Target, bacterial aspartate 1-decarboxylase: MRLTLLKSKIHRATVTGADLDYEGSIALGPDLRAAAGLLLHERVEIYNVNNGQRFATYVIGGELPGEVVLNGAAARLVQPGDEIIIAAYAIFDPVEAGKHEPVIVLLGRGNRPRPRKKTRAAQPLGRPSS

Starting design, a 64-residue minibinder: GEMTRQELDREMKRLLYEFVEEQGLDLDSDEDEEILADFYDASREAYENADMSAFLEVYERYSQ

Predicted starting complex, target first:
Amino acid sequence: MRLTLLKSKIHRATVTGADLDYEGSIALGPDLRAAAGLLLHERVEIYNVNNGQRFATYVIGGELPGEVVLNGAAARLVQPGDEIIIAAYAIFDPVEAGKHEPVIVLLGRGNRPRPRKKTRAAQPLGRPSS
Amino acid sequence: GEMTRQELDREMKRLLYEFVEEQGLDLDSDEDEEILADFYDASREAYENADMSAFLEVYERYSQ
């Protein structure tokens, strides 16, 4: 048995541009791709908070930090300035699924990932907050 | 006059990338990421207003 689970989600990214004349895709800046663990050509689902549209597309490389550009058919479903949720799903076996923690990327101004921790494991309770 | 959606898409992308190259932005710099954020905010305003005046003001603010 295989299960489809949320792998990662970028929460409420602001669309920074669009290109109606390009092949359908979403261009994501390198910082966003790294924070969400997204590979080029990976399928993502887009949920537009402003207009309620839901669609799928694939990831291409944006060059600029915080860049979120919708291309082709996807561009028709957004306006720059809209907020979107970018969700990636993966297939897990039941053992992997039981251990899986999805990556949730929260953003600040300019679509900067905030807060983000690049830790190998959960921190032990040896250091209480001051 | 008002610009079309397609004109805005094309012109703001072209000018932003041109700005980054001409000014030599350090894309790993927090300060230069704040400049990009100013462009992204101005881009949103440009689509709302159907003109590039807010975008061009950011362009001039950070040029040279």
């Amino acid at each position: 048995m295989r299960l489809t689970l949320l792998k990662s989600k970028i929460h409420r990214a602001t669309v920074t541009g669009a290109d109606l004349d390009y092949e359908g895709s979403i261009a994501l800046g390198p910082d966003l791709r790294a924070a969400a663990g997204l590979l080029l050509h990976e399928r993502v689902e887009i949920y537009n908070v402003n207009n309620g549209q839901r669609f799928a597309t694939y990831v291409i490389g944006g060059e600029l930090p915080g860049e979120v550009v919708l291309n082709g058919a996807a561009a028709r479903l957004v306006q720059p300035g809209d907020e979107i949720i970018i969700a990636a799903y993966a297939i897990f076996d039941p053992v992997e699924a039981g251990k899986h923690e999805p990556v949730i990327v929260l953003l600040g101004r300019g679509n900067r990932p905030r807060p983000r921790k690049k830790t190998r494991a959960a921190q032990p309770l040896g250091r209480p907050s001051s | 006059g008002e610009m079309t959606r397609q004109e805005l898409d094309r012109e703001m992308k072209r000018l932003l990338y041109e700005f980054v190259e001409e000014q030599g932005l350090d894309l790993d710099s927090d300060e230069d990421e704040e400049i990009l954020a100013d462009f992204y905010d101005a881009s949103r305003e440009a689509y709302e207003n159907a003109d590039m005046s807010a975008f061009l003001e950011v362009y001039e603010r950070y040029s040279q």

Two binder helices lie across the target's strands and loops. The site includes the target's nonpolar L64 and P65, acidic D19, D21, E63 and E67, and basic R109 and R112. The structures are computed rather than measured, so read every effect on binding as a prediction.

Each mutant is made from, and compared with, the best design so far. Substitutions are always in the binder, and target residues are marked as such.

## Mutant 1

Q: In helix 2, D30 and D38 form salt bridges with target R112 and R109, respectively. Do D30Q and D38E reduce the binder's hold?

A: Yes, the predicted hold is greatly reduced. Q30 finds no lasting partner and E38 only grazes target R109. Removing one charge and displacing the other probably spoils the pairing with these arginines.

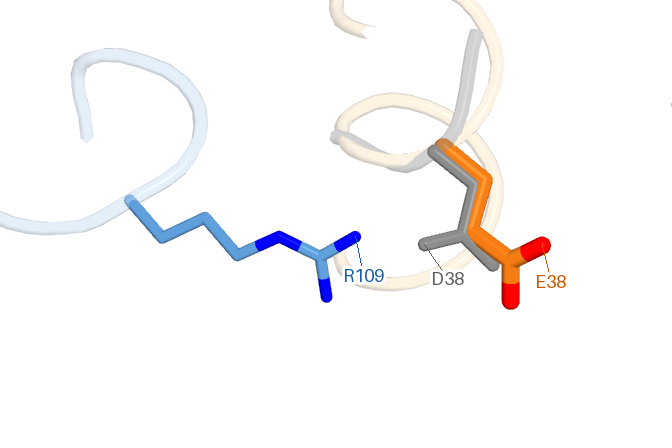
D38E beside target R109, with the old side chain gray, the new one orange and target residues blue. Each close-up shows one of several predicted models, with close polar atoms joined by dashes; a bond that most other predictions lack is treated as absent in the text.

## Mutant 2

Q: Y17 in helix 1 rests against target E63, L64 and E67, hydrogen bonding to the last. Y40 in helix 2 covers target T16, G66 and G110 and hydrogen bonds to the backbone of target P65. Does the Y17W, Y40R mutant retain less affinity?

A: Yes, it is predicted to retain far less. No reliable binding arrangement emerges, so contacts cannot explain the loss.

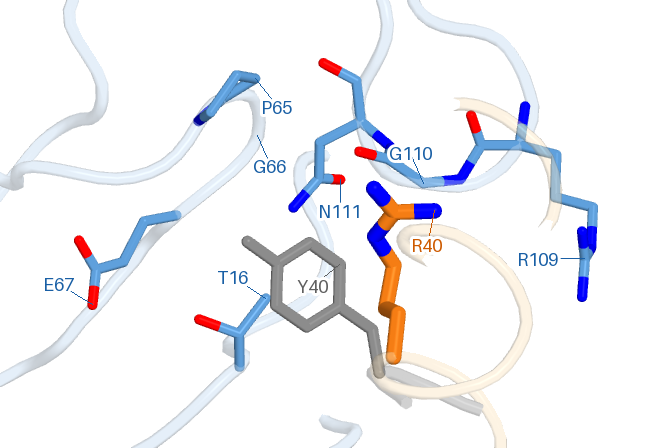
Y40R overlaid on the earlier pose, near target T16, P65 and G110.

## Mutant 3

Q: In helix 1, Q6 hydrogen bonds to target D21 and L16 leans on target L64. With Q6I and L16K, does the binder hold on as well?

A: No, it is expected to hold far less well. I6 meets target L20, K16 merely brushes target T16 and L64, and the binder's R5 and D9 lose contacts. Lysine probably suits this nonpolar spot poorly.

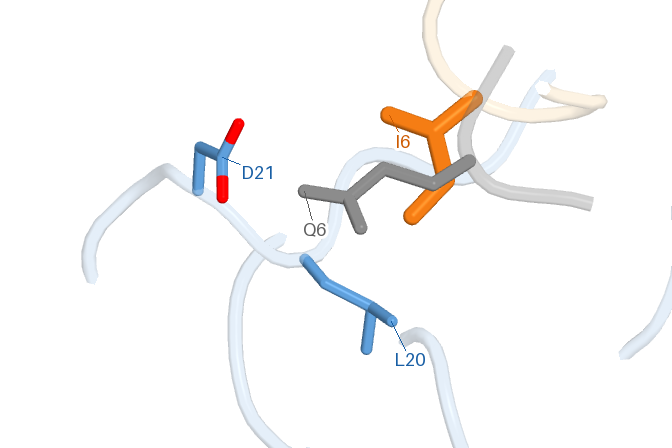
Q6I beside target L20 and D21.

## Mutant 4

Q: Loop residue D28 has no steady partner, D30 pairs with target R112, Y40 bonds to target P65, and R44 in helix 2 lies against target G81. Will binding be less tight after D28E, D30E, Y40F and R44I?

A: Yes, the modelled binding is much looser. E30 switches to target R116, which E28 skims, and I44 stays on target G81. F40 lacks the hydroxyl to bond with target P65, a plausible part of the cost.

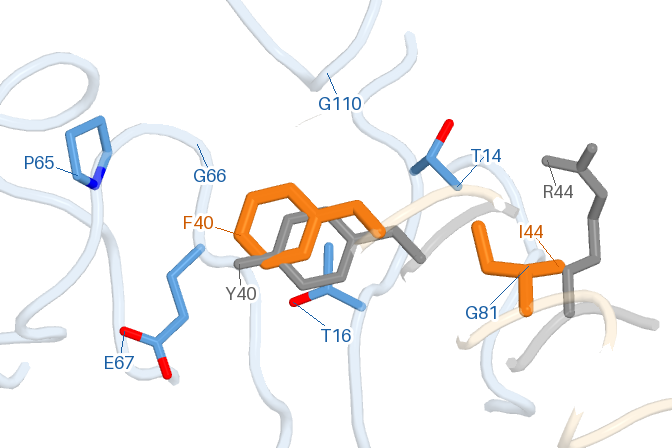
Y40F and R44I near target T16, P65, G66 and G81.

## Mutant 5

Q: R5 in helix 1 bonds to the backbone of target A75 and V78, and Y17 to target E67. D30 pairs with target R112, and E34 with target R109 and R112. Is the R5M, Y17N, D30R, E34M mutant expected to keep, gain or lose binding?

A: It is expected to lose a great deal, and its placement is uncertain. R30 may repel the arginine that D30 attracted.

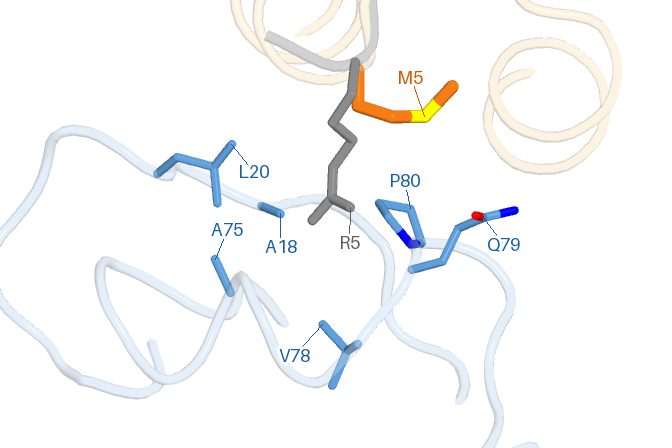
R5M overlaid on the earlier pose, near target A75 and V78.

## Mutant 6

Q: Q6 bonds to target D21, and the small A37 in helix 2 sits against target R109. Do Q6R and A37Q weaken the hold?

A: Yes, the computed hold is weaker. R6 forms a salt bridge with target D21 but approaches the positive target R76, while Q37 bonds to the backbone of target G110. The binder shifts, breaking D38's bridge and Y40's hydrogen bond, which may outweigh the gains.

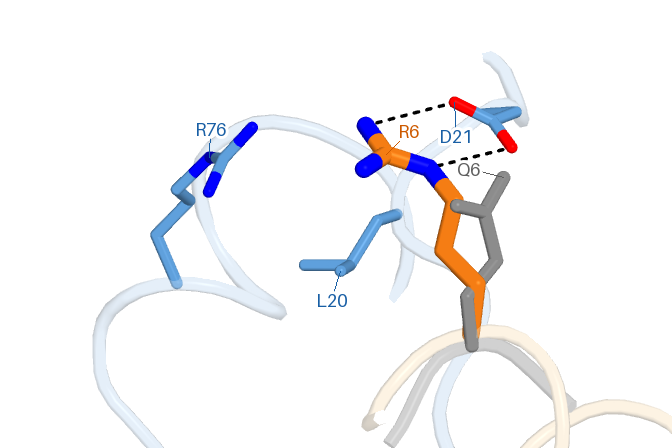
Q6R beside target L20, D21 and R76.

## Mutant 7

Q: A37 touches target R109, and D41, a helical turn away, forms a salt bridge with it. Does the A37L, D41T mutant retain less affinity?

A: Yes, far less is predicted. The complex cannot be modelled with confidence, but leucine might crowd the arginine just as threonine removes an attracting charge.

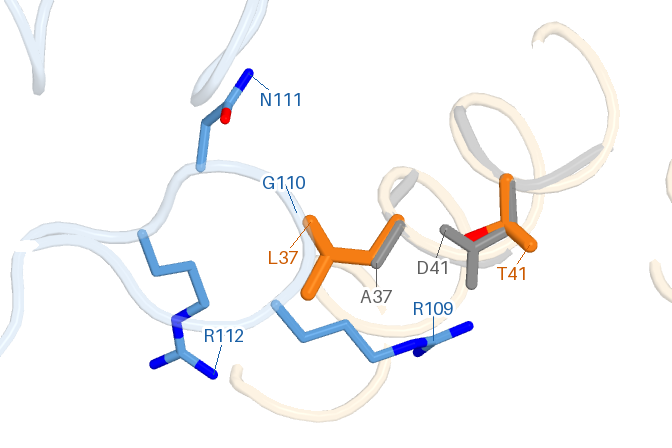
A37L and D41T overlaid on the earlier pose, near target R109 and G110.

## Mutant 8

Q: D9 in helix 1 contacts target A18, and Y47 in helix 2 rests on target P80. Does the D9L, Y47F mutant hold on as well as before?

A: No, its predicted hold is much poorer. Both substitutions remove polar groups, but without a dependable structure the cause remains open.

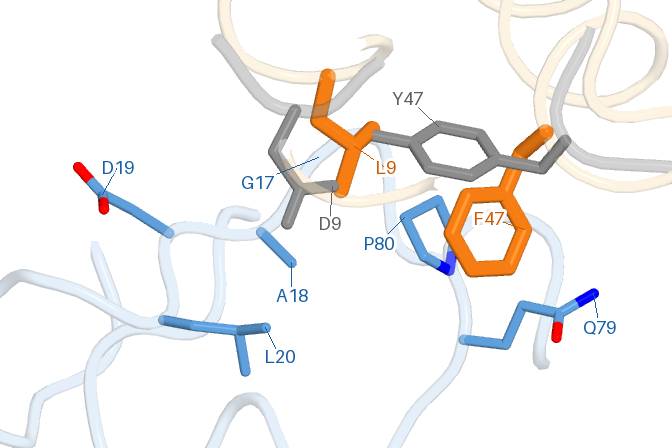
Y47F and D9L overlaid on the earlier pose, near target A18, D19 and P80.

## Mutant 9

Q: D30 and D38 pair with the target's arginines, while L36 and Y40 meet target P65. Will the target be bound less tightly after D30E, L36I, D38E and Y40F?

A: Yes, less tightly in the prediction. I36 still meets target P65 and F40 lies against target T16, G66 and E67, but the longer acids hardly engage their arginines. The missing salt bridges and hydroxyl may both matter.

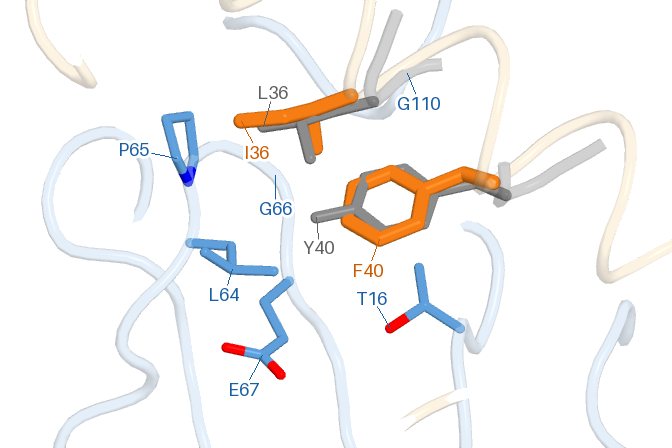
Y40F and L36I near target T16, P65 and G66.

## Mutant 10

Q: K13 in helix 1 only skims target D19, and D30 pairs with target R112. Should we expect K13R with D30E to keep, gain or lose binding?

A: A gain is expected, and this becomes the best design so far. R13 forms a salt bridge with target D19 and lies against target V69, while D9 gains a bond to the backbone of target A18. E30 just brushes target R116, so arginine's reach is the likelier explanation, though it is not tested alone.

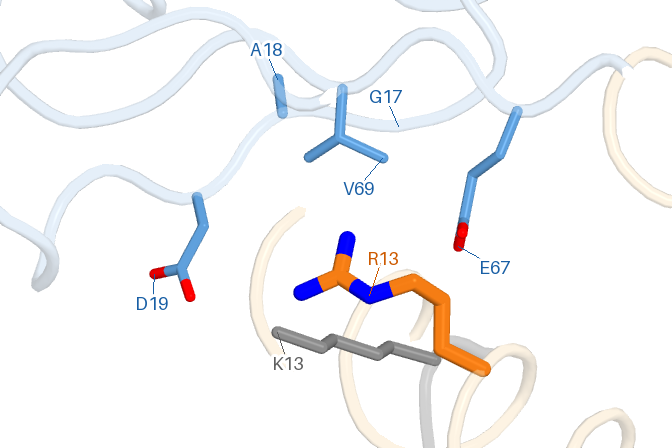
K13R beside target D19, E67 and V69.

## Mutant 11

Q: The backbone of D28 now bonds to target R116, and R44 lies against target G81. Do D28Q and R44T reduce the hold?

A: Yes, the predicted hold is reduced. Q28 disengages, T44 scarcely reaches target T14 and G81, and E33 loses a salt bridge to target R116. Loosening near both ends of helix 2 may be responsible.

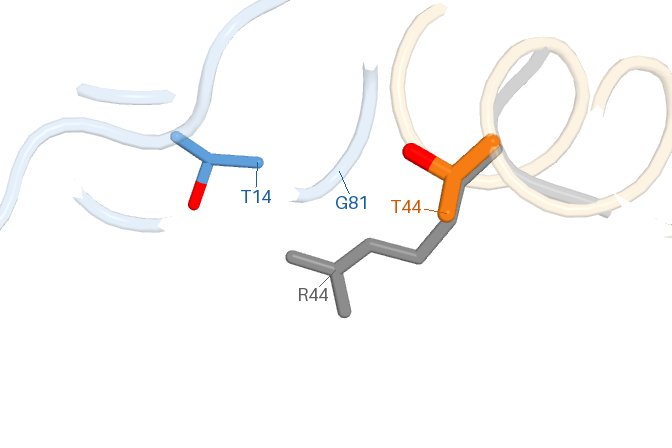
R44T beside target T14 and G81.

## Mutant 12

Q: Y17 spans target E63, L64 and E67, and E34 pairs with target R109. Does the Y17K, E34D mutant retain less affinity than the best design so far?

A: Yes, its computed affinity is far lower. K17 gains a salt bridge with target E63, while the shorter D34 hardly reaches target R109. The new charge pair apparently cannot repay the lost ring packing and the old bridge.

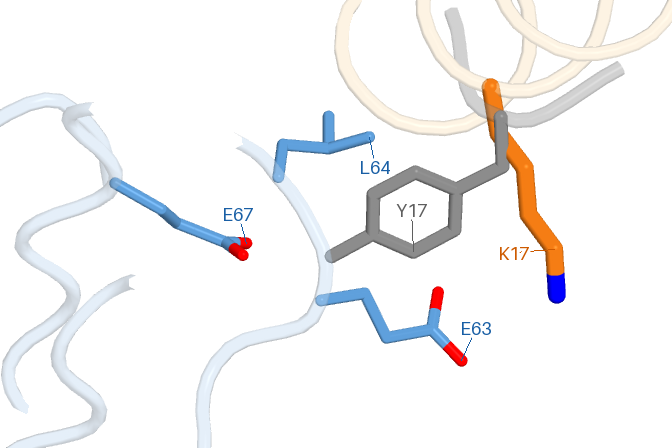
Y17K beside target E63, L64 and E67.

## Mutant 13

Q: R13 engages target D19 and V69, and R44 touches target G81. With R13V and R44L, does the binder hold on as well?

A: No, it is predicted to hold far less well, with no trustworthy placement. Valine has neither the length nor the charge to pair with target D19, which probably contributes.

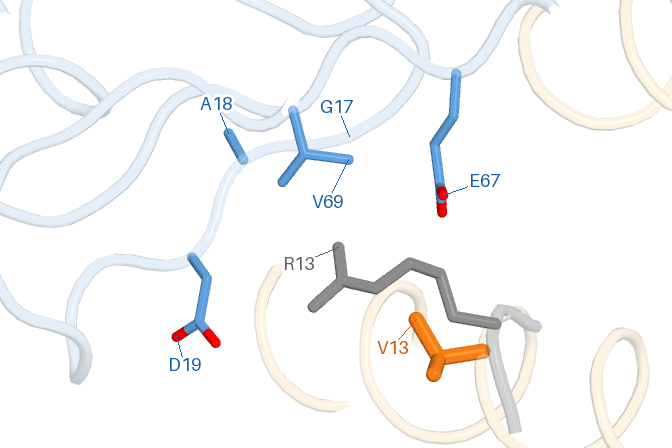
R13V overlaid on the earlier pose, near target D19 and V69.

## Mutant 14

Q: R13 pairs with target D19, and E33 in helix 2 with target R112 and R116. L36 touches target P65, and R44 target G81. Will binding be less tight after R13E, E33K, L36F and R44N?

A: Yes, it is expected to be much less tight. The binding geometry is unresolved, but both charge reversals could turn attraction into repulsion.

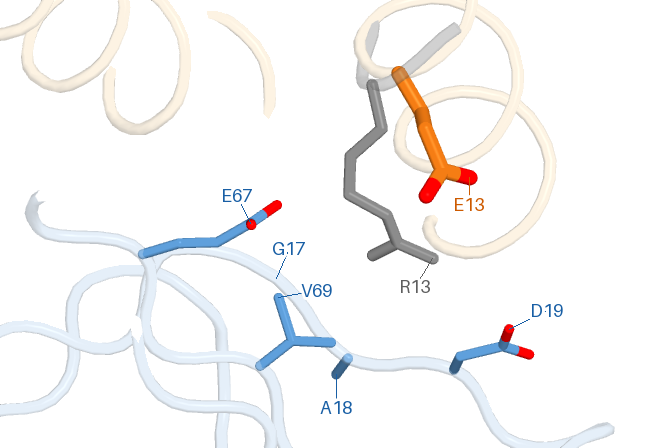
R13E overlaid on the earlier pose, near target D19 and E67.

## Mutant 15

Q: D9 bonds to target A18 but sits near the like-charged target D19. E33 pairs with target R112 and R116, D41 pairs with target R109, and R44 touches target G81. Is the D9N, E33L, D41E, R44V mutant likely to keep, gain or lose binding?

A: It is predicted to gain, and all four substitutions carry forward. N9 keeps the backbone bond, presumably without the repulsion, and E41 keeps the salt bridge. L33 settles against target P65 and R112, and V44 against target P80 and G81. Nonpolar contact with these prolines may also help.

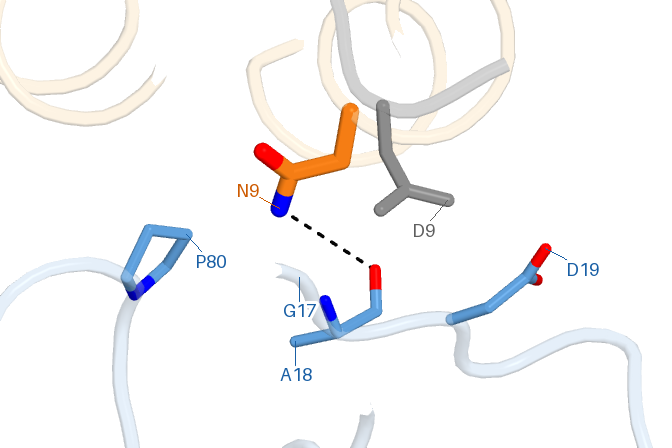
D9N beside target A18 and D19.

## Mutant 16

Q: R10 in helix 1 pairs with target D21, and Y40 covers target T16, G66 and G110 while bonding to target P65. Do R10K and Y40H loosen the hold?

A: Yes, the modelled hold is looser. K10 pairs with target D19 and D21, and H40 keeps the backbone bond but leaves target G110. The smaller ring may fill the space less well, and R13 also loses a recently gained bridge to target E67.

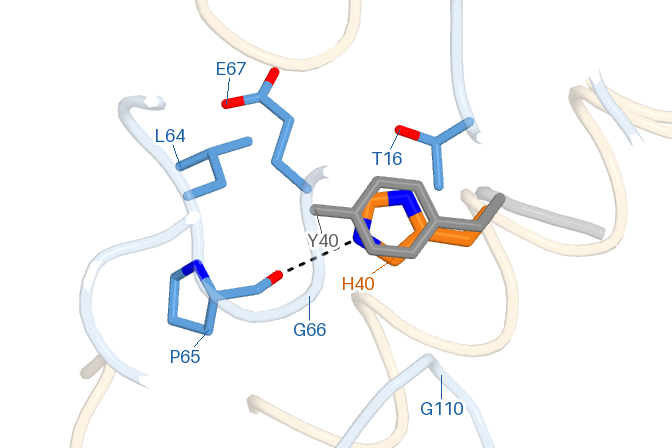
Y40H near target T16, P65, G66 and G110.

## Mutant 17

Q: N9 bonds to target A18, R10 pairs with target D21, E30 grazes target R112, and Y47 rests on target Q79 and P80. Does the N9L, R10K, E30G, Y47M mutant retain less affinity?

A: Yes, much less is predicted, and no convincing complex forms. Leucine's side chain cannot hydrogen bond and glycine tends to destabilize helices, so either could contribute.

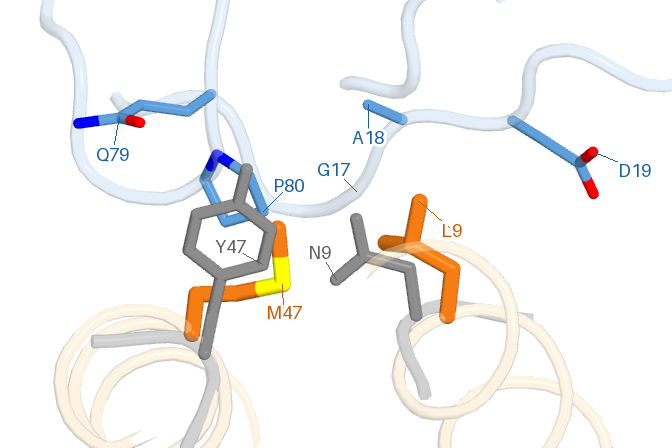
N9L and Y47M overlaid on the earlier pose, near target A18, Q79 and P80.

## Mutant 18

Q: L36 lies against target L64 and P65, and E41 forms a salt bridge with target R109. Does the L36I, E41Y mutant hold on as well as before?

A: Yes, and it is predicted to hold even better, so both substitutions stay. I36 only brushes target P65, but Y41 lies along target R109 and G110 and bonds to the latter's backbone. Y40 adds a bond to the backbone of target E67. Together these seem to outweigh the lost bridge.

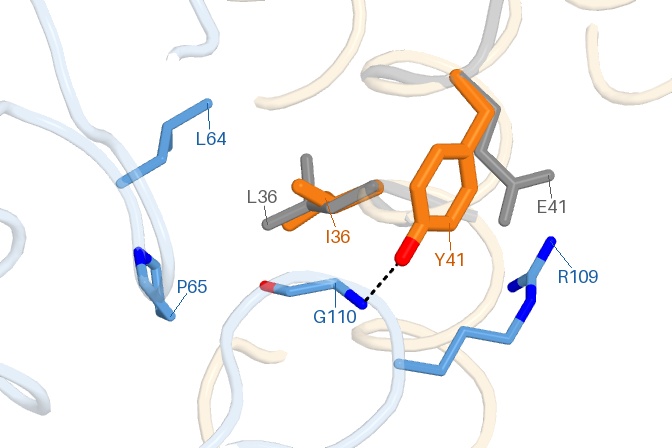
E41Y and L36I near target L64, P65, R109 and G110.

## Mutant 19

Q: Y17 spans target E63, L64 and E67, and E30 now pairs with target R112. L33 touches target P65 and R112, and Y47 target Q79 and P80. Will binding be less tight after Y17S, E30L, L33I and Y47H?

A: Yes, the computed binding is far weaker. S17 scarcely reaches target E63, L30 touches target R112 without a charge to pair, and I33 keeps only target P65. H47 bonds to target Q79, probably too little to offset the lost packing and salt bridges.

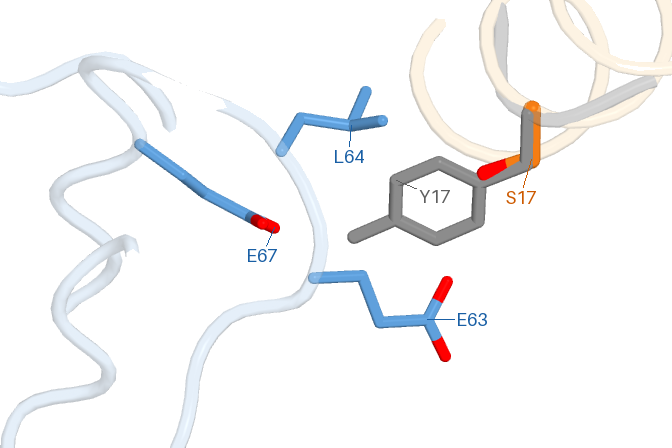
Y17S beside target E63, L64 and E67.

## What the predictions favor

Mutant 18 is the best design overall and is predicted to bind far better than the start, from which it differs by D9N, K13R, D30E, E33L, L36I, D41Y and R44V.

Final sequence: GEMTRQELNREMRRLLYEFVEEQGLDLDSEEDLEIIADFYYASVEAYENADMSAFLEVYERYSQ

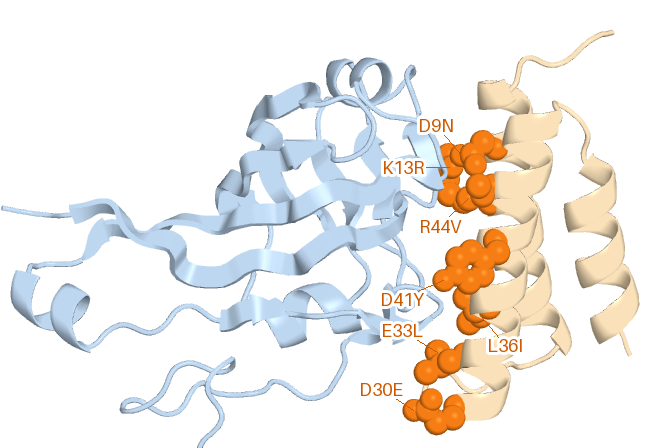
The final complex, with the target pale blue, the binder pale orange and side chains that differ from the start as orange spheres.

Every mutant combines substitutions, so preferences at single positions are inferences. On helix 1, the predictions favor a neutral hydrogen-bonding residue at 9 for the backbone of target A18, and arginines at 10 and 13 facing target D19 and D21. They also favor nonpolar L16 and V20 against target L64, and tyrosine at 17 to combine packing with a bond to target E67.

On helix 2, they favor tyrosines at 40 and 41, which both pack and bond to the target's backbone. Acids at 30, 34 and 38 complement target R109 and R112, with glutamate preferred at 34, aspartate at 38 and a small alanine nearby at 37. L33 suits target P65, while V44 and Y47 suit target P80.

The predictions argue against reversing charges at 13, 30 or 33, putting lysine at 16 or leucine at 9, enlarging A37, or replacing Y17, Y40 or Y47. A new salt bridge is no guarantee of better predicted binding, and an existing one can be worth trading for packing and a backbone hydrogen bond.